# Side-chain replacements in a nanobody against a Spo0A homolog

The target was the stage 0 sporulation protein A homolog of Symbiobacterium thermophilum: MAKIRVLVVDDHALVRTGLTKILSAQTDIEVIGEAESGNEARSLARSMPFDVMVLDISMPDLNGLQVAESLRREGCSGRIVFLSMYNKESFIFRALEAGALGYVSKSAPSDEVLRAVRWAHQGRIYLSPDSSTHIVAEY

The starting nanobody was: EVQLVESGGGVVQPGGSLRLSCVASRITLSTSPVAWYRQTPGNQRDWLATITSSGGTYYADSVKGRFTVSRDNAKNTVYLQMNSLRPEDTALYYCRDITNSYWGQGTLVTVSS

Modelled complex:
């Protein structure tokens, strides 16, 4: 079985390293690249075929929502899972409008990130329980 | 101490070839994707190529068809074969162990007549 090809994007080196180790420990997942800025993420996504991008929202040059919107406009086929410290409904709705298939809290257990990546690869939407609750409650 | 050491850089004329090496100590490269990057002064590092742990290879458009990444697990080494070099390929070249997040110190490639 081919491994799920993952790009990890986060401007915090410790978070990026931790995510890469968690994801790389799985037999069905391989992290094939990483980026520390929104502009680097766009460049990498144009040049490297990937299945799932794990994308931080809060980056100084080009935030993750802007990256996702740009890649969608460019017709990128890779799927996006956001990883965020923010659990506000406005970010979640914008993420879904940009075509993201996952939104996971950075404080969530690591198995949620793994599930989100696997679901996004299958074309399924994963929202953290906290994120799902916000959408339902605010609707 | 974990080290990645790049070598094989130098001065070469346009159209020439160089082979860069990335040798690891204290970690095994065969279990990690390894990427090559380059950097010019005042700019971000640009991704060039990746070889995955399963041997898959990917290239940036700017080097596709000219550069080849390969792996020799017995020597714990990853290579970047660079052909048809152009002046715009002049840069400091780095390898990166993606899984363990280590960088080498770089090797300089200068393409000039």
């Amino acid at each position: 079985m081919a491994k799920i090809r993952v790009l990890v994007v986060d401007d915090h080196a410790l978070v990026r390293t931790g995510l890469t180790k968690i994801l790389s420990a799985q037999t069905d997942i391989e992290v094939i690249g990483e980026a520390e800025s929104g502009n680097e993420a766009r460049s990498l996504a144009r040049s490297m075929p990937f299945d799932v991008m794990v994308l931080d929202i809060s980056m100084p040059d080009l935030n993750g929502l802007q990256v996702a919107e740009s890649l969608r406009r460019e017709g990128c086929s890779g799927r996006i899972v956001f990883l965020s410290m923010y659990n506000k409904e406005s970010f979640i709705f914008r993420a879904l409008e940009a075509g993201a298939l996952g939104y996971v809290s950075k404080s969530a257990p690591s198995d949620e990130v793994l599930r989100a990546v696997r679901w996004a690869h299958q074309g399924r939407i994963y929202l953290s329980p906290d994120s799902s609750t916000h959408i339902v409650a605010e609707y | 101490e974990v080290q990645l050491v790049e070598s094989g850089g130098g001065v070469v004329q346009p159209g020439g070839s160089l082979r860069l090496s990335c040798v690891a100590s204290r970690i095994t490269l065969s279990t990690s994707p390894v990427a090559w990057y380059r950097q010019t002064p005042g700019n971000q590092r640009d991704w060039l190529a990746t070889i995955t742990s399963s041997g898959g290879t990917y290239y940036a458009d700017s080097v596709k068809g000219r550069f080849t990444v390969s792996r020799d697990n017995a020597k714990n080494t990853v290579y970047l074969q660079m052909n048809s070099l152009r002046p715009e390929d002049t840069a400091l070249y780095y390898c990166r162990d993606i899984t363990n997040s280590y960088w080498g110190q770089g090797t300089l490639v200068t393409v000039s007549s």

The site spanned two helical stretches of the target, around Thr17 and Leu44, and the largely extended segment from Glu30 to Glu34. The nanobody met it with its three CDR loops and part of its framework. Numbering runs sequentially along each chain, without an antibody scheme.

Every structure and binding effect described here was computed rather than measured. Each mutant was built on and compared with the reference, meaning the best design up to that point.

## 1. Y58K

The Y58K mutant scored below the starting design, which remained the reference. In CDR2, Tyr58 had rested against the target's Met48 and Pro49. With lysine there, the model found no reliable binding arrangement. A flexible, charged chain was probably a poor substitute for a ring on this nonpolar patch.

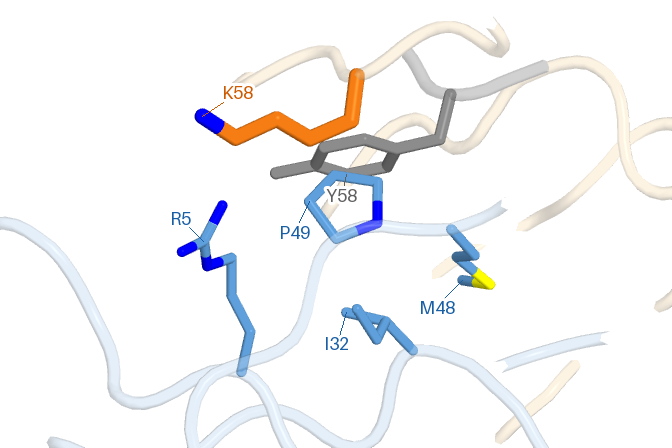
Y58K near the target's Arg5, Ile32, Met48 and Pro49, with the old side chain gray, the new one orange and target residues blue. These views use one predicted model apiece and draw its polar contacts as dashes; some don't hold up in repeat predictions, and the text doesn't count them.

## 2. S101Q

With S101Q, the nanobody came out ahead in the prediction and became the reference. Ser101, in CDR3, had touched only the target's Thr17. Glutamine hydrogen-bonded to Thr17 and Glu34 and lay against Thr17, Thr20 and Lys21. Its extra length apparently brought a polar tip within reach of partners that serine missed.

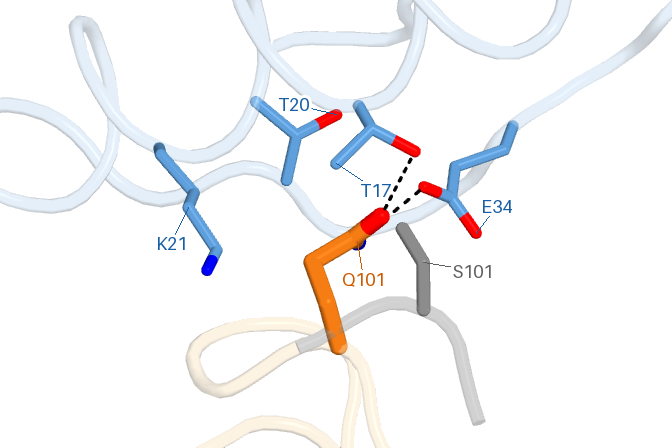
S101Q with the target's Thr17, Thr20, Lys21 and Glu34.

## 3. Y58E

Y58E was inferior by the score and was dropped. Glutamate still touched the target's Met48 and Pro49, as tyrosine had. It offered less nonpolar surface, however, and holding a charge against those residues probably cost some favorable contact with water.

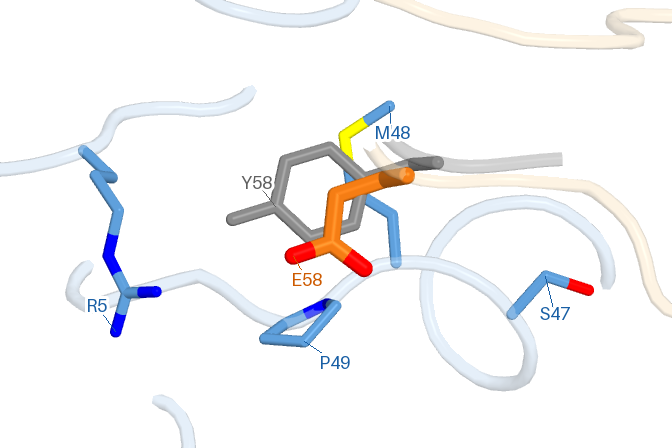
Y58E beside the target's Arg5, Ser47, Met48 and Pro49.

## 4. Y58W

The model rated Y58W less likely to bind than the reference. Tryptophan kept the contacts with the target's Met48 and Pro49. Elsewhere, the nanobody's Thr50 reached Met48, and its Asp61 formed a salt bridge with the target's Arg46. These gains leave the loss unexplained, though the larger ring may have fitted less comfortably. Tyrosine stayed.

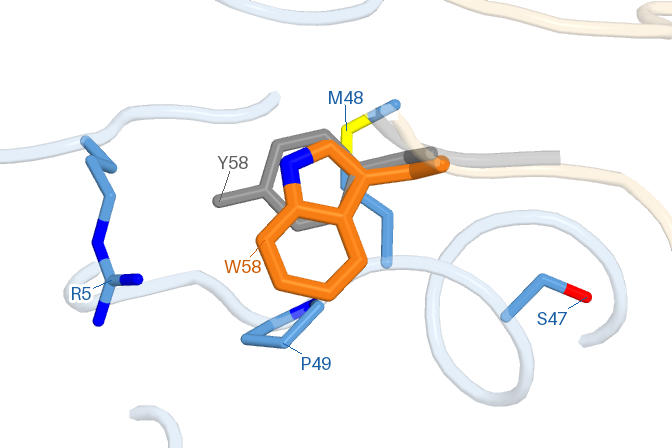
Y58W with Arg5, Ser47, Met48 and Pro49 of the target.

## 5. P33N + G56V + Q101S

The combination P33N + G56V + Q101S came out behind and was discarded. In CDR1, Pro33 had lain against the target's Glu30 and Ile32, whereas asparagine hydrogen-bonded to the backbone of Val31. Position 56, in CDR2, made no lasting contact before or after.

Returning to Ser101 gave up both of glutamine's hydrogen bonds and left only a faint touch on the target's Thr17. The second mutant suggests this reversal contributed, but the other replacements may also have mattered.

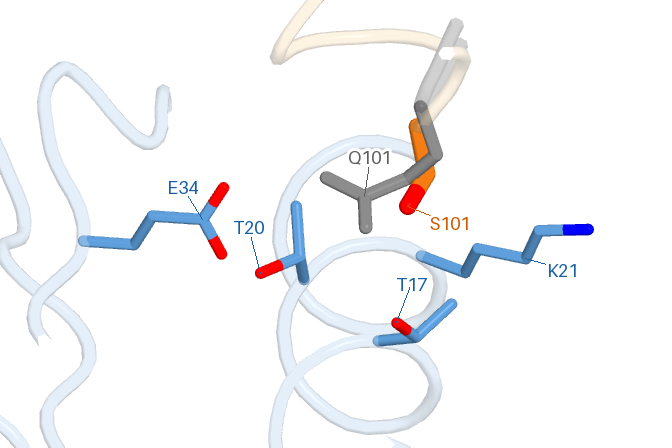
Q101S with the target's Thr17, Thr20, Lys21 and Glu34.

## 6. P33E

P33E scored far below the reference and was not kept. Proline's contacts with the target's Glu30 and Ile32 gave way to a complex the model could not place with confidence. Glutamate would bring a negative charge near Glu30 and remove a ring that restrains the backbone, and either could have hurt.

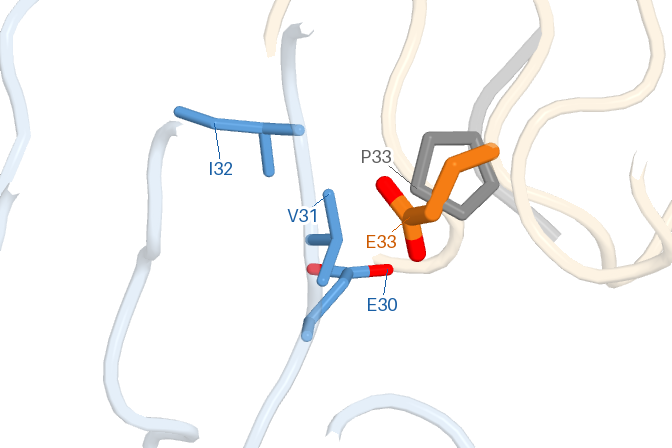
P33E laid onto the reference pose, with the target's Glu30, Val31 and Ile32.

## 7. N100L

Replacing CDR3's Asn100 with leucine, N100L, made binding less likely by the model, so asparagine remained. It had only brushed the target's Lys21, yet the mutant had no dependable pose. So slight a contact hardly explains the result, which may instead reflect a change in the loop's preferred shape.

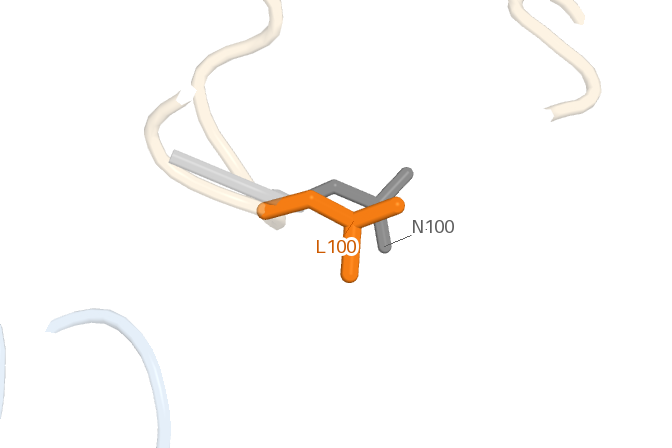
N100L laid onto the reference pose, with no target residue close enough to draw.

## 8. Y58N

The Y58N mutant fell far behind in the prediction and was set aside. Where tyrosine had covered the target's Met48 and Pro49, asparagine yielded no convincing complex. A short, polar side chain was presumably unable to supply the broad surface that this patch favored.

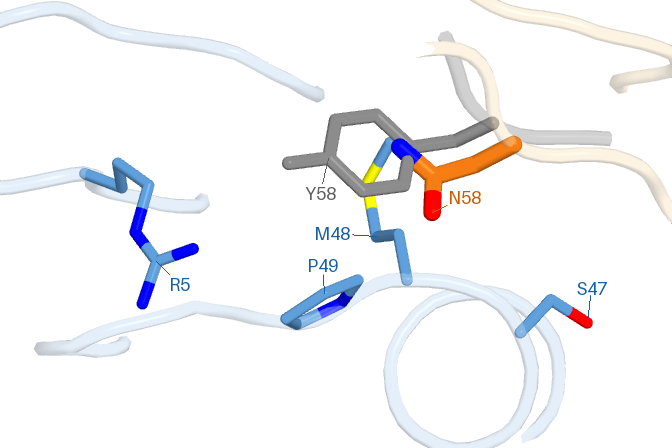
Y58N near the target's Arg5, Ser47, Met48 and Pro49.

## 9. T31L

T31L was far superior by the score and became the reference, carrying Gln101 with it. Neither threonine nor leucine at this CDR1 position made steady contact with the target, so direct contacts do not account for the gain. Leucine may have helped settle the loop, but that is conjecture.

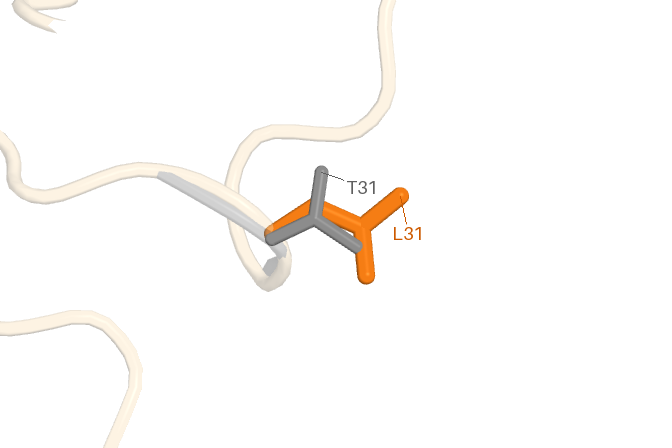
T31L with the old binder laid onto the new pose and no target residue near enough to show.

## 10. G56L

With G56L, the nanobody scored far below the new reference, and glycine was retained. Gly56 had grazed the target's Glu30, while leucine found no lasting partner. That small difference says little about so large a drop. Leucine may have been awkward for this part of CDR2.

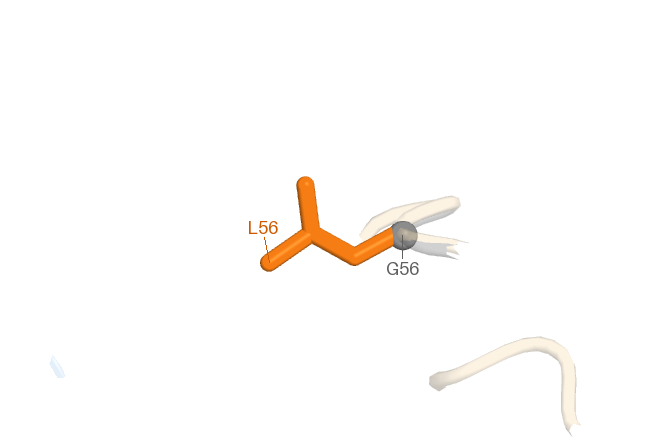
G56L with the old binder laid onto the new pose and no target residue within drawing range.

## 11. I98V

I98V was much less likely to bind, by the model, and was rejected. In CDR3, Ile98 had sat against the target's Gly33 and Glu34, but valine touched Val31 instead. Because glycine has no side chain, it leaves backbone open to close packing. Isoleucine's one extra carbon may have been needed to fill that space.

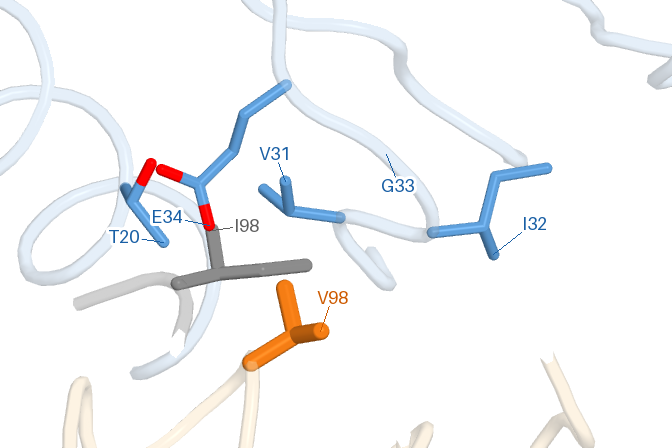
I98V among the target's Thr20, Val31, Ile32, Gly33 and Glu34.

## 12. T52F

The prediction put T52F far behind the reference, which stood. CDR2's Thr52 had hydrogen-bonded to the target's Glu30 and nestled against Glu30 and Ile32. Phenylalanine left the pose uncertain. Its ring could not supply that hydrogen bond and was probably too bulky for the space.

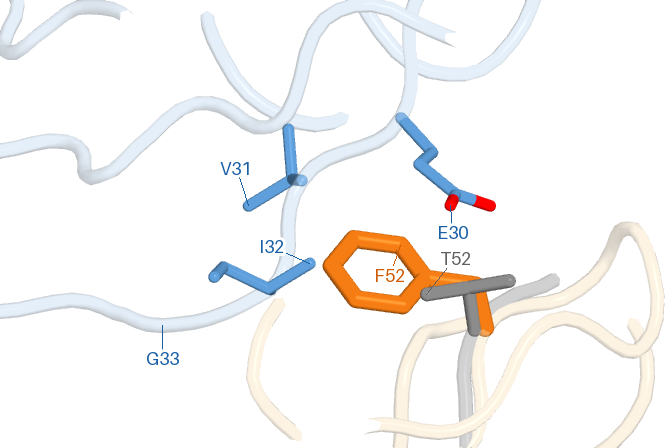
T52F laid onto the reference pose, with the target's Glu30, Val31, Ile32 and Gly33.

## 13. T52R

T52R also scored below the reference, so threonine stayed. Arginine exchanged the hydrogen bond to the target's Glu30 for a salt bridge and still touched Ile32. It also pressed against the target's Arg5, bringing two positive charges together. Repulsion and added bulk plausibly outweighed the new attraction.

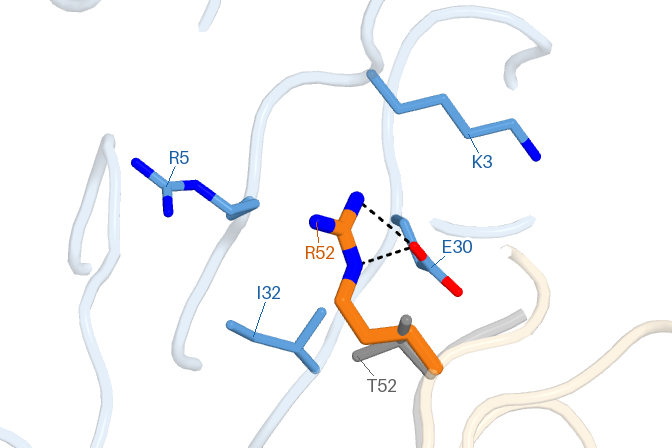
T52R with the old binder laid onto the new pose, beside the target's Lys3, Arg5, Glu30 and Ile32.

## 14. T28S + G56V + R96G

Together, T28S + G56V + R96G came out ahead, and all three entered the reference. Position 28, in CDR1, had no steady target contact either way, and Val56 lost glycine's light touch on the target's Glu30. CDR3's Arg96 had formed a salt bridge with the target's Glu34 while sitting close to its positively charged Arg16. Glycine did neither.

The framework gained contacts. Its Tyr37 hydrogen-bonded to the backbone of the target's Glu34 and leaned on Glu40, while its Gln44 met the target's Asp61. Removing arginine may have eased repulsion and let the framework approach, but no mutant isolated that replacement.

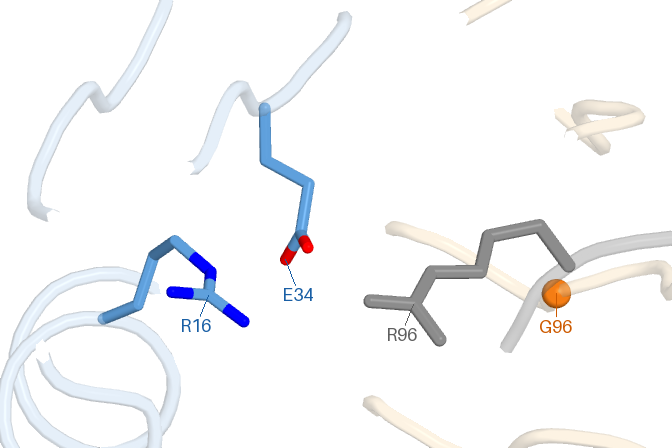
R96G with the target's Arg16 and Glu34.

## 15. P33A

The P33A mutant was inferior by the score and went no further. Proline had packed against the target's Ile32, whereas alanine only skimmed Glu30, Val31 and Ile32.

Other contacts shifted. The nanobody's Thr52 gained Ile32, Ser53 gained a backbone hydrogen bond to Glu30, Ile98 traded Gly33 for Glu34, and Trp47 lost Ser43. Proline's ring seemed to offer a fit or rigidity that this rearrangement could not replace.

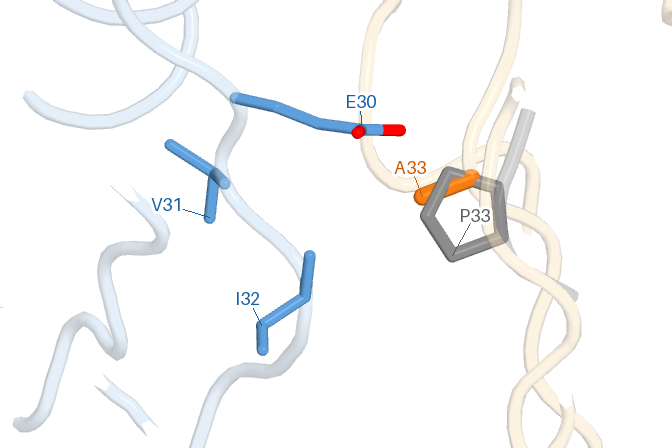
P33A against the target's Glu30, Val31 and Ile32.

## 16. Y58I

By the model, Y58I was far less likely to bind, and the reference was unchanged. Isoleucine kept tyrosine's partners on the target, Met48 and Pro49, and added Ser47. Being nonpolar and touching more residues was therefore not enough. Taken with the other replacements here, this suggested a preference for tyrosine's particular size and flat shape.

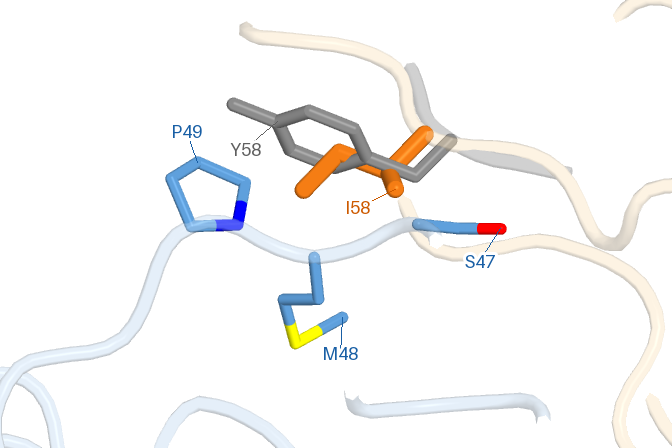
Y58I with the target's Ser47, Met48 and Pro49.

## 17. S53P

S53P scored about level with the reference and was not adopted. In CDR2, Ser53 had hydrogen-bonded to the target's Glu30, which proline merely brushed. Either that bond contributed little, or a stiffer loop made up for its loss.

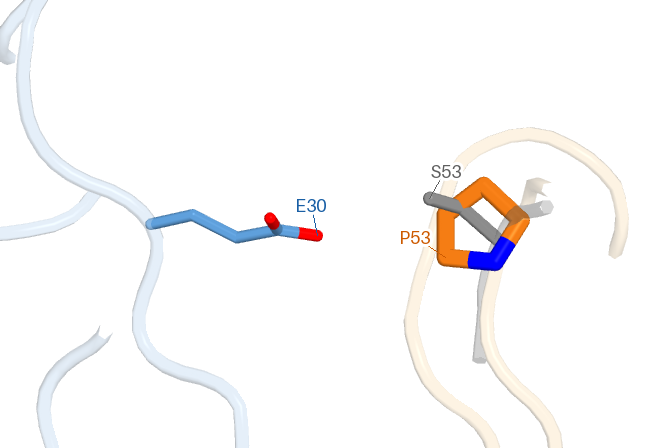
S53P next to the target's Glu30.

## 18. P33K + Y59R + I98T

The mutant P33K + Y59R + I98T came out far behind and was discarded. Pro33 had touched the target's Ile32, Ile98 had covered Val31 and Gly33, and CDR2's Tyr59 had made a backbone hydrogen bond to Ser47. Afterwards, no pose could be trusted. Putting charged or polar groups at two nonpolar contacts was a plausible cause, though the blame could not be divided among the three replacements.

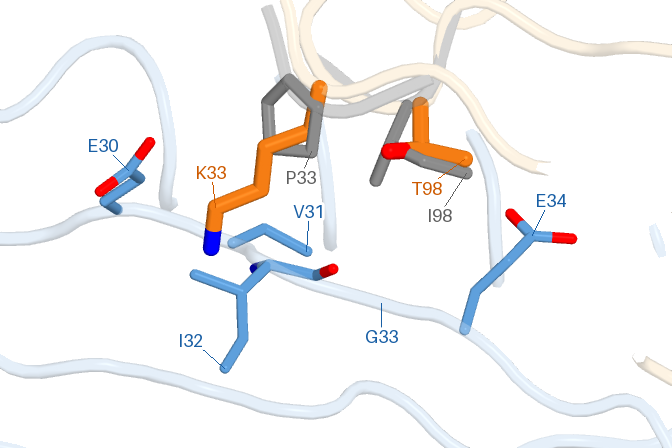
I98T and P33K laid onto the reference pose, with the target's Glu30, Val31, Ile32, Gly33 and Glu34.

## The resulting design and the target's preferences

The best design was mutant 14, carrying T28S + T31L + G56V + R96G + S101Q: EVQLVESGGGVVQPGGSLRLSCVASRISLSLSPVAWYRQTPGNQRDWLATITSSGVTYYADSVKGRFTVSRDNAKNTVYLQMNSLRPEDTALYYCGDITNQYWGQGTLVTVSS

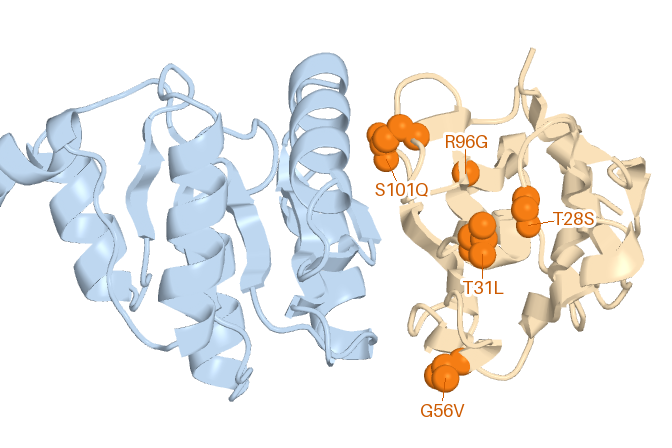
The whole final complex, with the target pale blue, the binder pale orange and side chains that differ from the start as orange spheres.

It scored far above the starting design, and its modelled interface was confident. The framework supplied much of the contact. Its Trp47 lay along the target's helix from Glu40 to Ser47 and reached Met48, its Arg45 formed salt bridges with Glu34, Glu36 and Glu40 despite nearby Arg16, and its Tyr37 and Trp103 met Glu34. None of these framework positions was varied.

In the loops, the predictions favored tyrosine at 58 over the target's Met48 and Pro49, proline at 33 against Ile32, and isoleucine at 98 over Val31 and Gly33. They favored glutamine's long polar reach at 101, toward Thr17 and Glu34, and a compact threonine at 52 near Glu30, while 53 tolerated proline. Leucine at 31 helped without steady contact, and Ser28, Val56 and Gly96 were supported only as a set.

The predictions argued against charged side chains at 33 and 58, bulk at 52, a shorter side chain at 98, and leucine at 56 or 100. Overall, they favored closely fitted side chains, and an added salt bridge did not make up for changing one.